Side-chain changes in a minibinder against the 3-isopropylmalate dehydratase small subunit

The site considered here, on the small subunit of 3-isopropylmalate dehydratase from Gammaproteobacteria, poses a problem of mixed chemistry. Leucine, isoleucine and phenylalanine side chains line a largely helical surface, with charged and amide groups among them. A binder has to cover the nonpolar parts without leaving the polar ones deprived of both water and a partner.

Target sequence: MKAVKKISGTAAVIENENIDTDQIIPAEHLKITNKSGLGKHLFSNWRYTADEQENAEFVLNKKETRQSKILIAGDNFGCGSSREHAPWALVDFGIEVVISSSIADIFRNNSIKNGLLPIVIDTESHQFLLSQNATEISVDIEAQTIEAGGKVFQFEIEPFARYCFLNGMDQLDFLISHQDKITTFENQQTRYE

Starting binder sequence: SIRKILKGLYKLFYILLKEFKKVDKKNKRGEDDDVTKEPDEQFKTLMFLLKVIAEVRKIEAAQ

Predicted structure:
């Protein structure tokens, strides 16, 4: 994973509530593709028409938000079945941050493991952010702030998750870093005995 | 002695980390299995062991 302090970009808003993992990545697409390339199937029921052309009305197909790194979604994002394919599809598409008034716990945990930053924010701040489609937003992981529309919002992130994002570490990287400290300690003990 | 306890805890950490590495490698290959939750449990165990090691080291330093 790459170390990340700030994520800046144009926000894409999907105001729908209760976007479940089947909406994020339909199960039929999991059988057709390997892990790489899942991003082209992200939100496929919304992104494509019956004749497999892009739906021009869907926000991620529009020029201004097609390459957005920041997704602002309605309440209860990522509900439904616990599939790691959902954060995989979001990351492969290019989304780095998801902001909502609530994010389903299992999806939130899977997002952190896969380098997708899940931000839960209060209802009033969420309502403001839902109005910020196609505007530049900046997320500062170190300061735990969102800057949007001339306003600054605070968010909380679990300290272990924050550390992993700031240092570009997954779980194995973290454990290996502590293995090295143990090895150094043992070598120092032997040398001074 | 406390140092013997620490040495045993370090050996256990290494053994468990070796098993975690095997499961993490399978998951990163995208191989599906019924053990998709197993890495989370192994990770929690390793984190707990690190906390125990830290506490035992504090006890050693206080002597």
């Amino acid at each position: 994973m790459k170390a990340v302090k700030k994520i800046s970009g144009t926000a894409a808003v999907i105001e729908n509530e209760n976007i479940d993992t089947d909406q994020i990545i339909p199960a039929e697409h999991l059988k057709i593709t390997n892990k790489s390339g899942l991003g082209k199937h992200l939100f496929s029921n919304w992104r494509y028409t019956a004749d497999e052309q892009e739906n021009a009305e869907f926000v991620l197909n529009k020029k201004e938000t097609r390459q957005s790194k920041i997704l602002i979604a309605g309440d209860n994002f990522g509900c439904g079945s616990s599939r790691e394919h959902a954060p995989w599809a979001l990351v492969d598409f290019g989304i780095e941050v998801v902001i909502s008034s609530s994010i389903a716990d299992i999806f939130r945990n899977n997002s952190i493991k896969n380098g997708l930053l899940p931000i839960v924010i209060d209802t009033e701040s969420h309502q403001f952010l839902l109005s910020q489609n196609a505007t530049e937003i900046s997320v500062d992981i170190e300061a735990q702030t969102i800057e949007a529309g001339g306003k600054v919002f605070q968010f909380e992130i679990e300290p272990f998750a924050r550390y992993c994002f700031l240092n570009g570490m997954d779980q194995l990287d973290f454990l290996i870093s502590h293995q090295d400290k143990i090895t150094t300690f043992e070598n120092q003990q032997t040398r001074y005995e | 002695s406390i140092r013997k306890i620490l040495k045993g805890l370090y050996k256990l950490f290494y053994i468990l980390l070796k098993e975690f590495k095997k499961v993490d490698k399978k998951n990163k290959r995208g191989e599906d299995d019924d053990v998709t939750k197993e890495p989370d449990e192994q990770f929690k165990t390793l984190m707990f062991l690190l906390k125990v090691i830290a506490e035992v080291r504090k006890i050693e330093a206080a002597q």

The binder has two helices and 63 residues, so any higher residue number belongs to the target. From helix 1, Y10, F13, L17 and F20 lie along the target between L172 and E186. From helix 2, F43, L46, M47 and L50 cover target F160, Q171, F174, L175 and H178. Binder R3, K28 and D40 form salt bridges with target E193, D170 and K113, respectively. All structures and binding outcomes here are model predictions, not measurements. Each round alters the current lead, initially the starting binder, and is judged against it.

1. K21L/D24I is computed to be unfavorable. In the starting binder, both helix 1 residues rest against target L172, and K21 also reaches I176. Nonpolar replacements might seem to suit such neighbors, yet the model cannot place the variant reliably. Neither change can be singled out, and the starting binder remains the current lead.

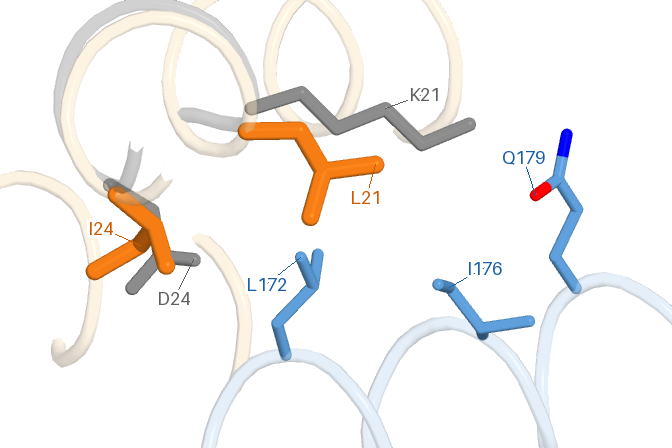
K21L/D24I laid onto the earlier pose near target L172, I176 and Q179, with old side chains in gray, new ones in orange and target residues in blue. Dashes in these pictures mark polar contacts in a single prediction; the description keeps to bonds found in a majority of the models.

2. P39F makes the design more likely to bind, by the model. The proline, in helix 2, has no lasting contact with the target, whereas phenylalanine lies against target K113 and Q171. The ring probably covers the methylene groups of these polar side chains, and removing a proline may also steady the helix. P39F is carried forward.

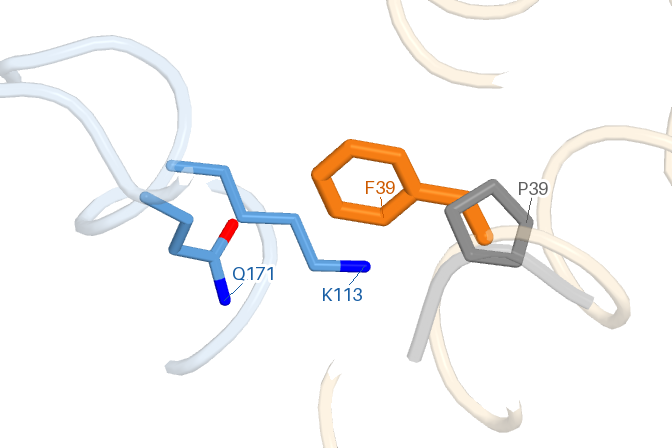
P39F with target K113 and Q171.

3. K28R/F43I/R57E is computed to be strongly unfavorable and is discarded. In the current lead, K28 pairs with target D170, F43 sits among F160, Q171 and L175, and R57 leans on F185. The variant has no dependable bound arrangement. It keeps the charge at position 28, removes a ring at 43 and reverses the charge at 57, but this round cannot apportion the loss.

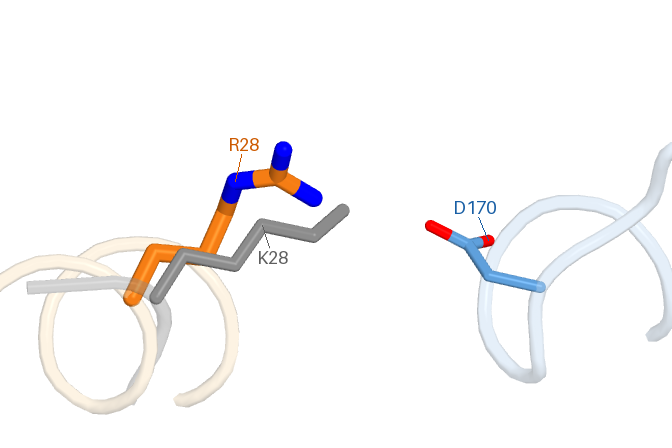
K28R superimposed on the earlier pose, with target D170.

4. With R3K/N27Y, the model finds the design much more likely to bind. Binder N27, in helix 1, only grazes target E84 and W88. Tyrosine fits against E84, N110 and K113 and forms hydrogen bonds to N110 and N114, a setting well suited to a flat ring with a polar tip. Binder R3, hydrogen-bonded to target Q189 in the current lead, becomes a lysine that merely brushes Q189 and E193. The contacts point toward the tyrosine, although the changes are not separated here. Both are kept.

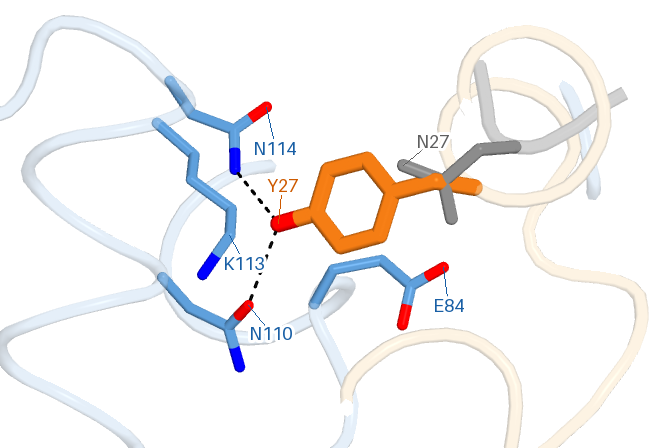
N27Y with target E84, N110, K113 and N114.

5. The helix 2 pair M47I/R57W is computed to be unfavorable and is not retained. Binder M47 spans target F160 and F174, while the shorter, branched isoleucine reaches only F174. Tryptophan at 57 meets target F185 as arginine does, gaining no new partner. Reduced coverage of F160 is a plausible cause, but the tryptophan may contribute.

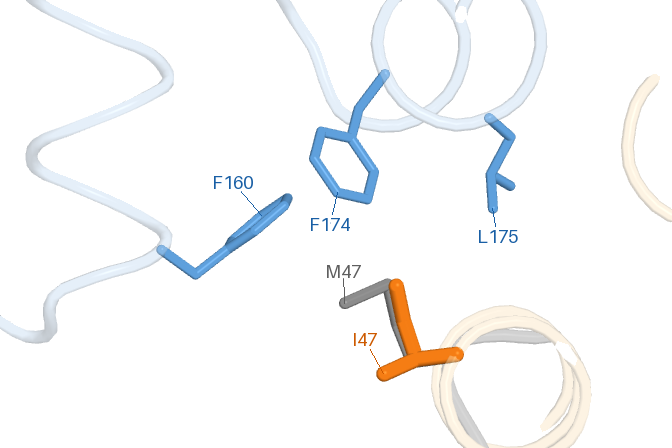
M47I with target F160, F174 and L175.

6. K4R/D24L/R29I leaves the design much less likely to bind, by the model, and is dropped. In helix 1 of the current lead, K4 has no persistent partner, R29 skims target T33 and W88, and D24 touches target L172 close to the like-charged D170. Leucine at 24 might be expected to relieve that repulsion, but the variant cannot be positioned with confidence. The contacts do not explain so large a loss.

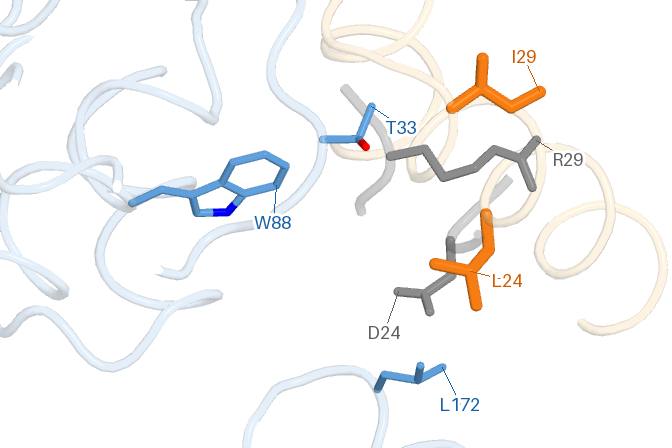
D24L/R29I with target T33, W88 and L172.

7. L17F/K28L/E60D is computed to be highly unfavorable, so the current lead stands. Before the changes, binder L17 lies against target L175 and Q179, K28 pairs with D170, and E60 is at the fringe of F185 and Q189. No reliable placement emerges afterward. Crowding by the larger ring and removal of the salt bridge are both possible causes.

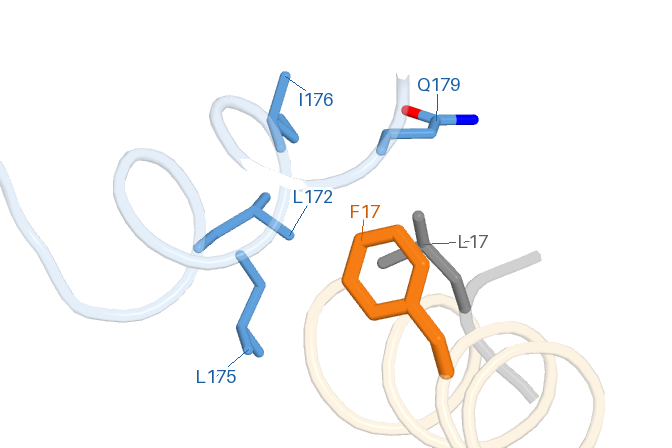
L17F with target L172, L175, I176 and Q179.

8. D33P is computed to be about neutral and is not adopted. Binder D33, at the start of helix 2, lies against target R83 and forms a salt bridge with it. Proline makes only glancing contact with S82 and R83, and binder Y14 also loses its contact with target Q179. Either these interactions contribute little, or proline, which is often tolerated at the start of a helix, offsets their loss.

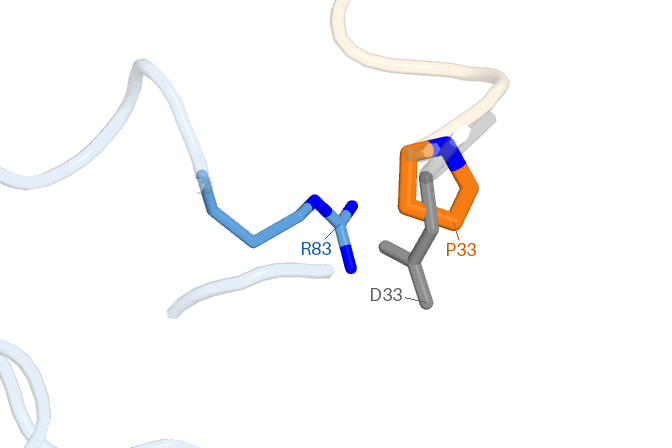
D33P with target R83.

9. By the model, Y27H/L50T is much less likely to bind, and it is set aside. Histidine at binder position 27 stays against target E84 and K113 and gains a hydrogen bond to E84, but the bonds to N110 and N114 disappear, presumably because it is too short. Threonine at 50 still meets target H178, though with less nonpolar surface than leucine. Either change could be costly.

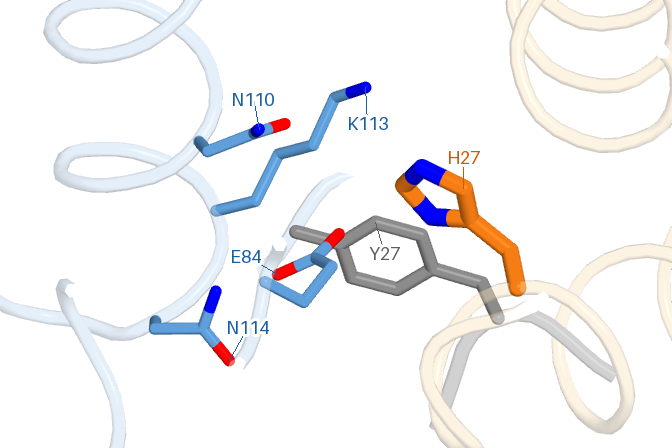
Y27H with target E84, N110, K113 and N114.

10. F43I/L50M is computed to be strongly unfavorable and is rejected. Isoleucine at binder position 43 retains target Q171 and L175 but loses F160, while methionine at 50 keeps H178 and adds F174. Elsewhere, binder L6 and K7 gain contacts with target F185 and Q189, respectively, and binder D33 loses its salt bridge to R83 and lies near the like-charged E84. The added contacts do not compensate, perhaps because covering F160 matters more.

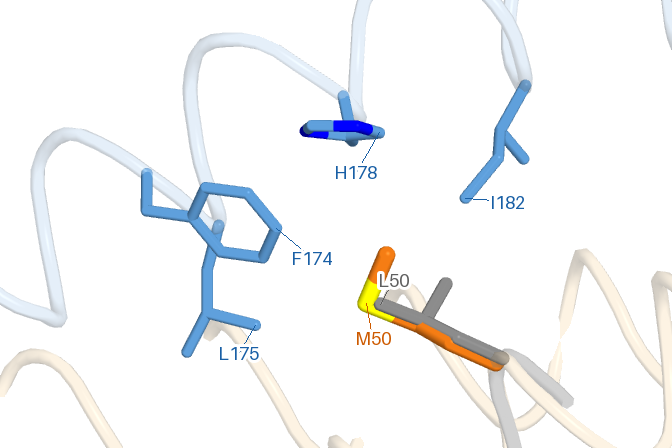
L50M with target F174, L175, H178 and I182.

11. D32G leaves the design about as likely to bind, by the model, and the current lead is unchanged. Binder D32, in the loop between the helices, has no consistent partner, and glycine scarcely reaches target E84. The neighboring salt bridge from binder D33 to target R83 is lost, again suggesting that this pair is dispensable.

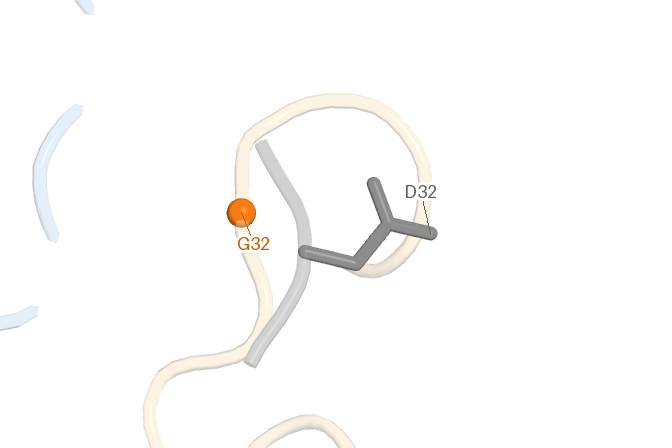
D32G, with no target residue close enough to be drawn.

12. D32G/D33P/V56A is computed to be favorable. Binder G32 and P33 make only marginal contact with target E84 and S82, respectively, and the salt bridge to R83 is gone. Position 56, in helix 2, has no steady partner as valine or alanine. The contacts do not account for the gain. Since the first two changes are each about neutral alone, they may together improve the turn, or alanine may favor the helix. All three enter the current lead.

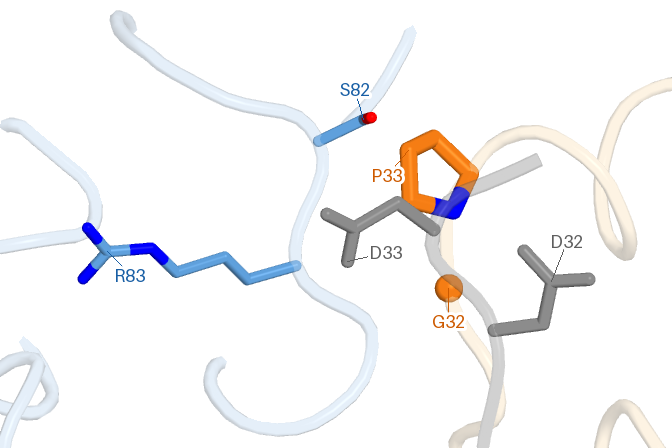
D32G/D33P with target S82 and R83.

13. The model finds K21V/D24E less likely to bind, and neither change is kept. Binder K21 rests on target I176, whereas valine gives up that contact and only brushes L172. Glutamate at 24 preserves both the contact with L172 and the proximity to the negative D170. The long hydrocarbon stem of lysine may be useful here, although its effect is not isolated.

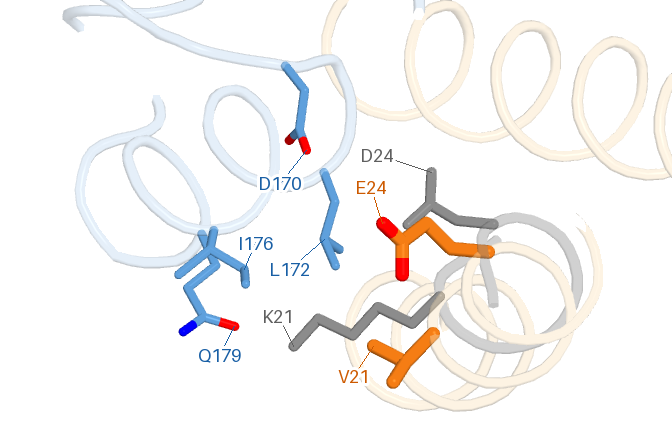
K21V/D24E with target D170, L172, I176 and Q179.

14. F43I alone is computed to be strongly unfavorable, and the binder keeps F43. Isoleucine still touches target Q171 and L175 but no longer reaches F160. Nonpolar character thus appears insufficient, and the position probably needs the reach and flat face of an aromatic ring. This change could account for much of the loss in rounds 3 and 10.

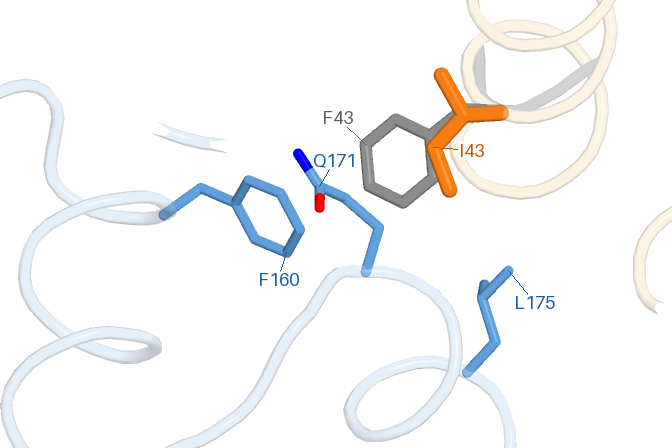
F43I with target F160, Q171 and L175.

15. Y14F/K21F/Y27E is far less likely to bind, by the model, and is discarded. In the current lead, Y14 lies against target Q179 and hydrogen-bonds to T183, K21 meets I176, and Y27 bonds to N110 and N114. The variant's position on the target is uncertain. It lacks both tyrosine hydroxyls, adds bulk at 21 and would bring a negative charge toward target E84, any of which could matter.

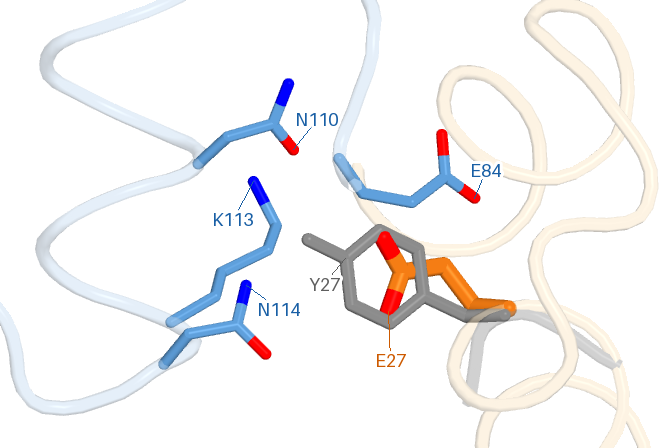
Y27E superimposed on the earlier pose, with target E84, N110, K113 and N114.

16. In helix 2, L46Y/E60A is computed to be highly unfavorable and is not carried forward. Tyrosine at 46 contacts target L175 just as leucine does, while alanine at 60 forfeits a hydrogen bond to target Q189. A larger, more polar side chain may fit poorly against L175, but that cost cannot be separated from the missing bond.

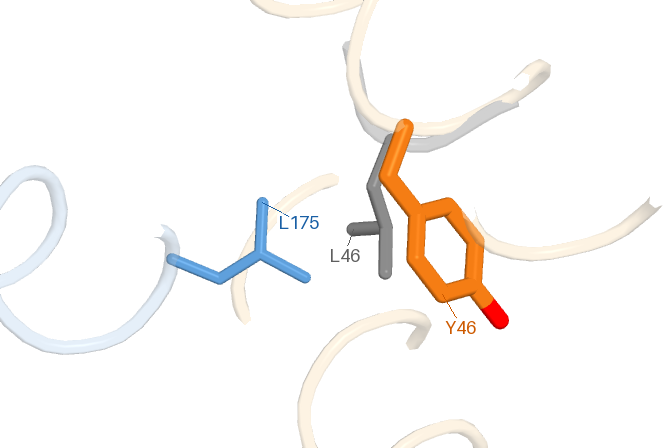
L46Y with target L175.

17. D40A makes binding much less likely, by the model, so D40 stays. This helix 2 aspartate forms a salt bridge with target K113, and alanine offers no lasting contact in its place. Binder Y27 also loses its hydrogen bond to target N114. Because binder Y27 and F39 both lie against K113, the aspartate may hold that lysine in position and balance its charge.

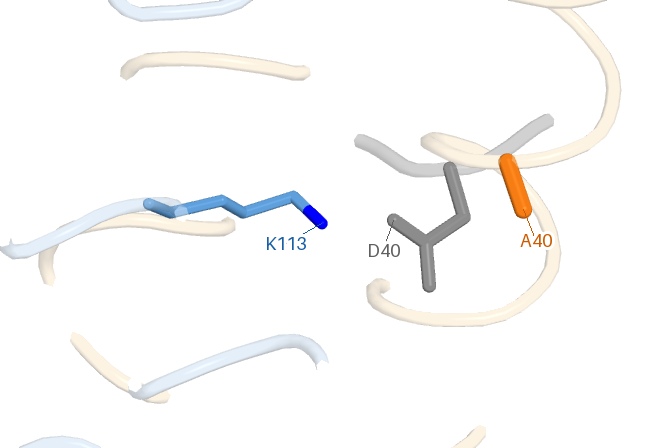
D40A with target K113.

18. Y27N, which restores the starting residue, is computed to be strongly unfavorable, and the tyrosine is retained. Asparagine only skims target E84, W88 and K113 and makes neither hydrogen bond to N110 or N114. A new contact between binder Y14 and target E186 does not make up the difference. With binder K3 still present, this supports the tyrosine as the main source of the gain in round 4.

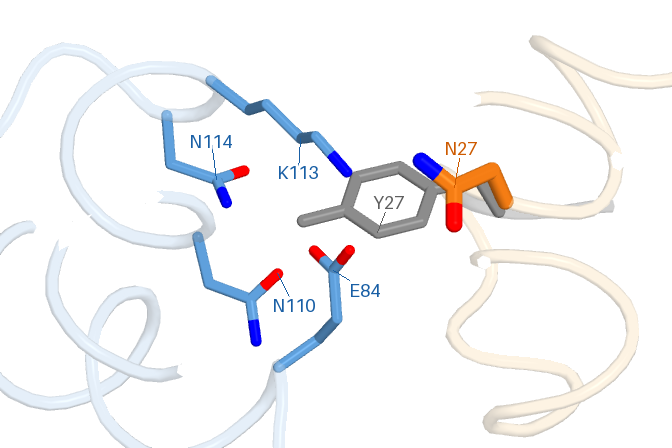
Y27N with target E84, N110, K113 and N114.

The best design overall is the lead from round 12, which carries R3K/N27Y/D32G/D33P/P39F/V56A. By the model, it is much more likely to bind than the starting binder, and its interface is predicted with confidence.

Final binder sequence: SIKKILKGLYKLFYILLKEFKKVDKKYKRGEGPDVTKEFDEQFKTLMFLLKVIAEARKIEAAQ

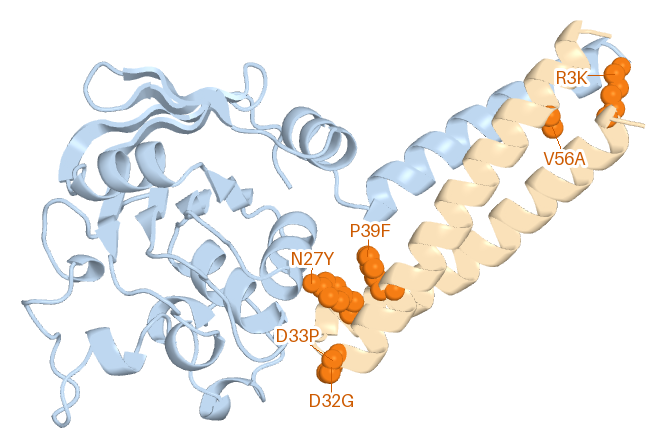
The whole final complex, with the target in pale blue, the binder in pale orange and side chains that differ from the start as orange spheres.

The predictions favor a binder that covers the target's nonpolar helical surface and also engages the polar patch around target K113. Binder Y10, F13, L17, F20, F43, L46, M47 and L50 supply the cover through aromatic and aliphatic side chains, although the first three are never varied. Single changes give the firmest evidence for four binder positions: phenylalanine at 43 to reach target F160, tyrosine at 27 to hydrogen-bond to N110 and N114, an acidic residue at 40 to pair with K113, and phenylalanine rather than proline at 39 against K113 and Q171.

Combined changes argue more tentatively for keeping binder Y14 and E60 as hydrogen-bond partners of target T183 and Q189, K28 as a positive charge beside D170, and the long side chains of K21, M47 and R57 against I176, F160 and F185, respectively. The salt bridge to target R83 appears expendable, and G32, P33 and A56 are favored as a set. The predictions disfavor shortening the aromatic residues at 27 and 43 or removing the charge at 40, and every combination tried with a nonpolar residue at 21 or 24 fares worse, despite the nonpolar target residues nearby.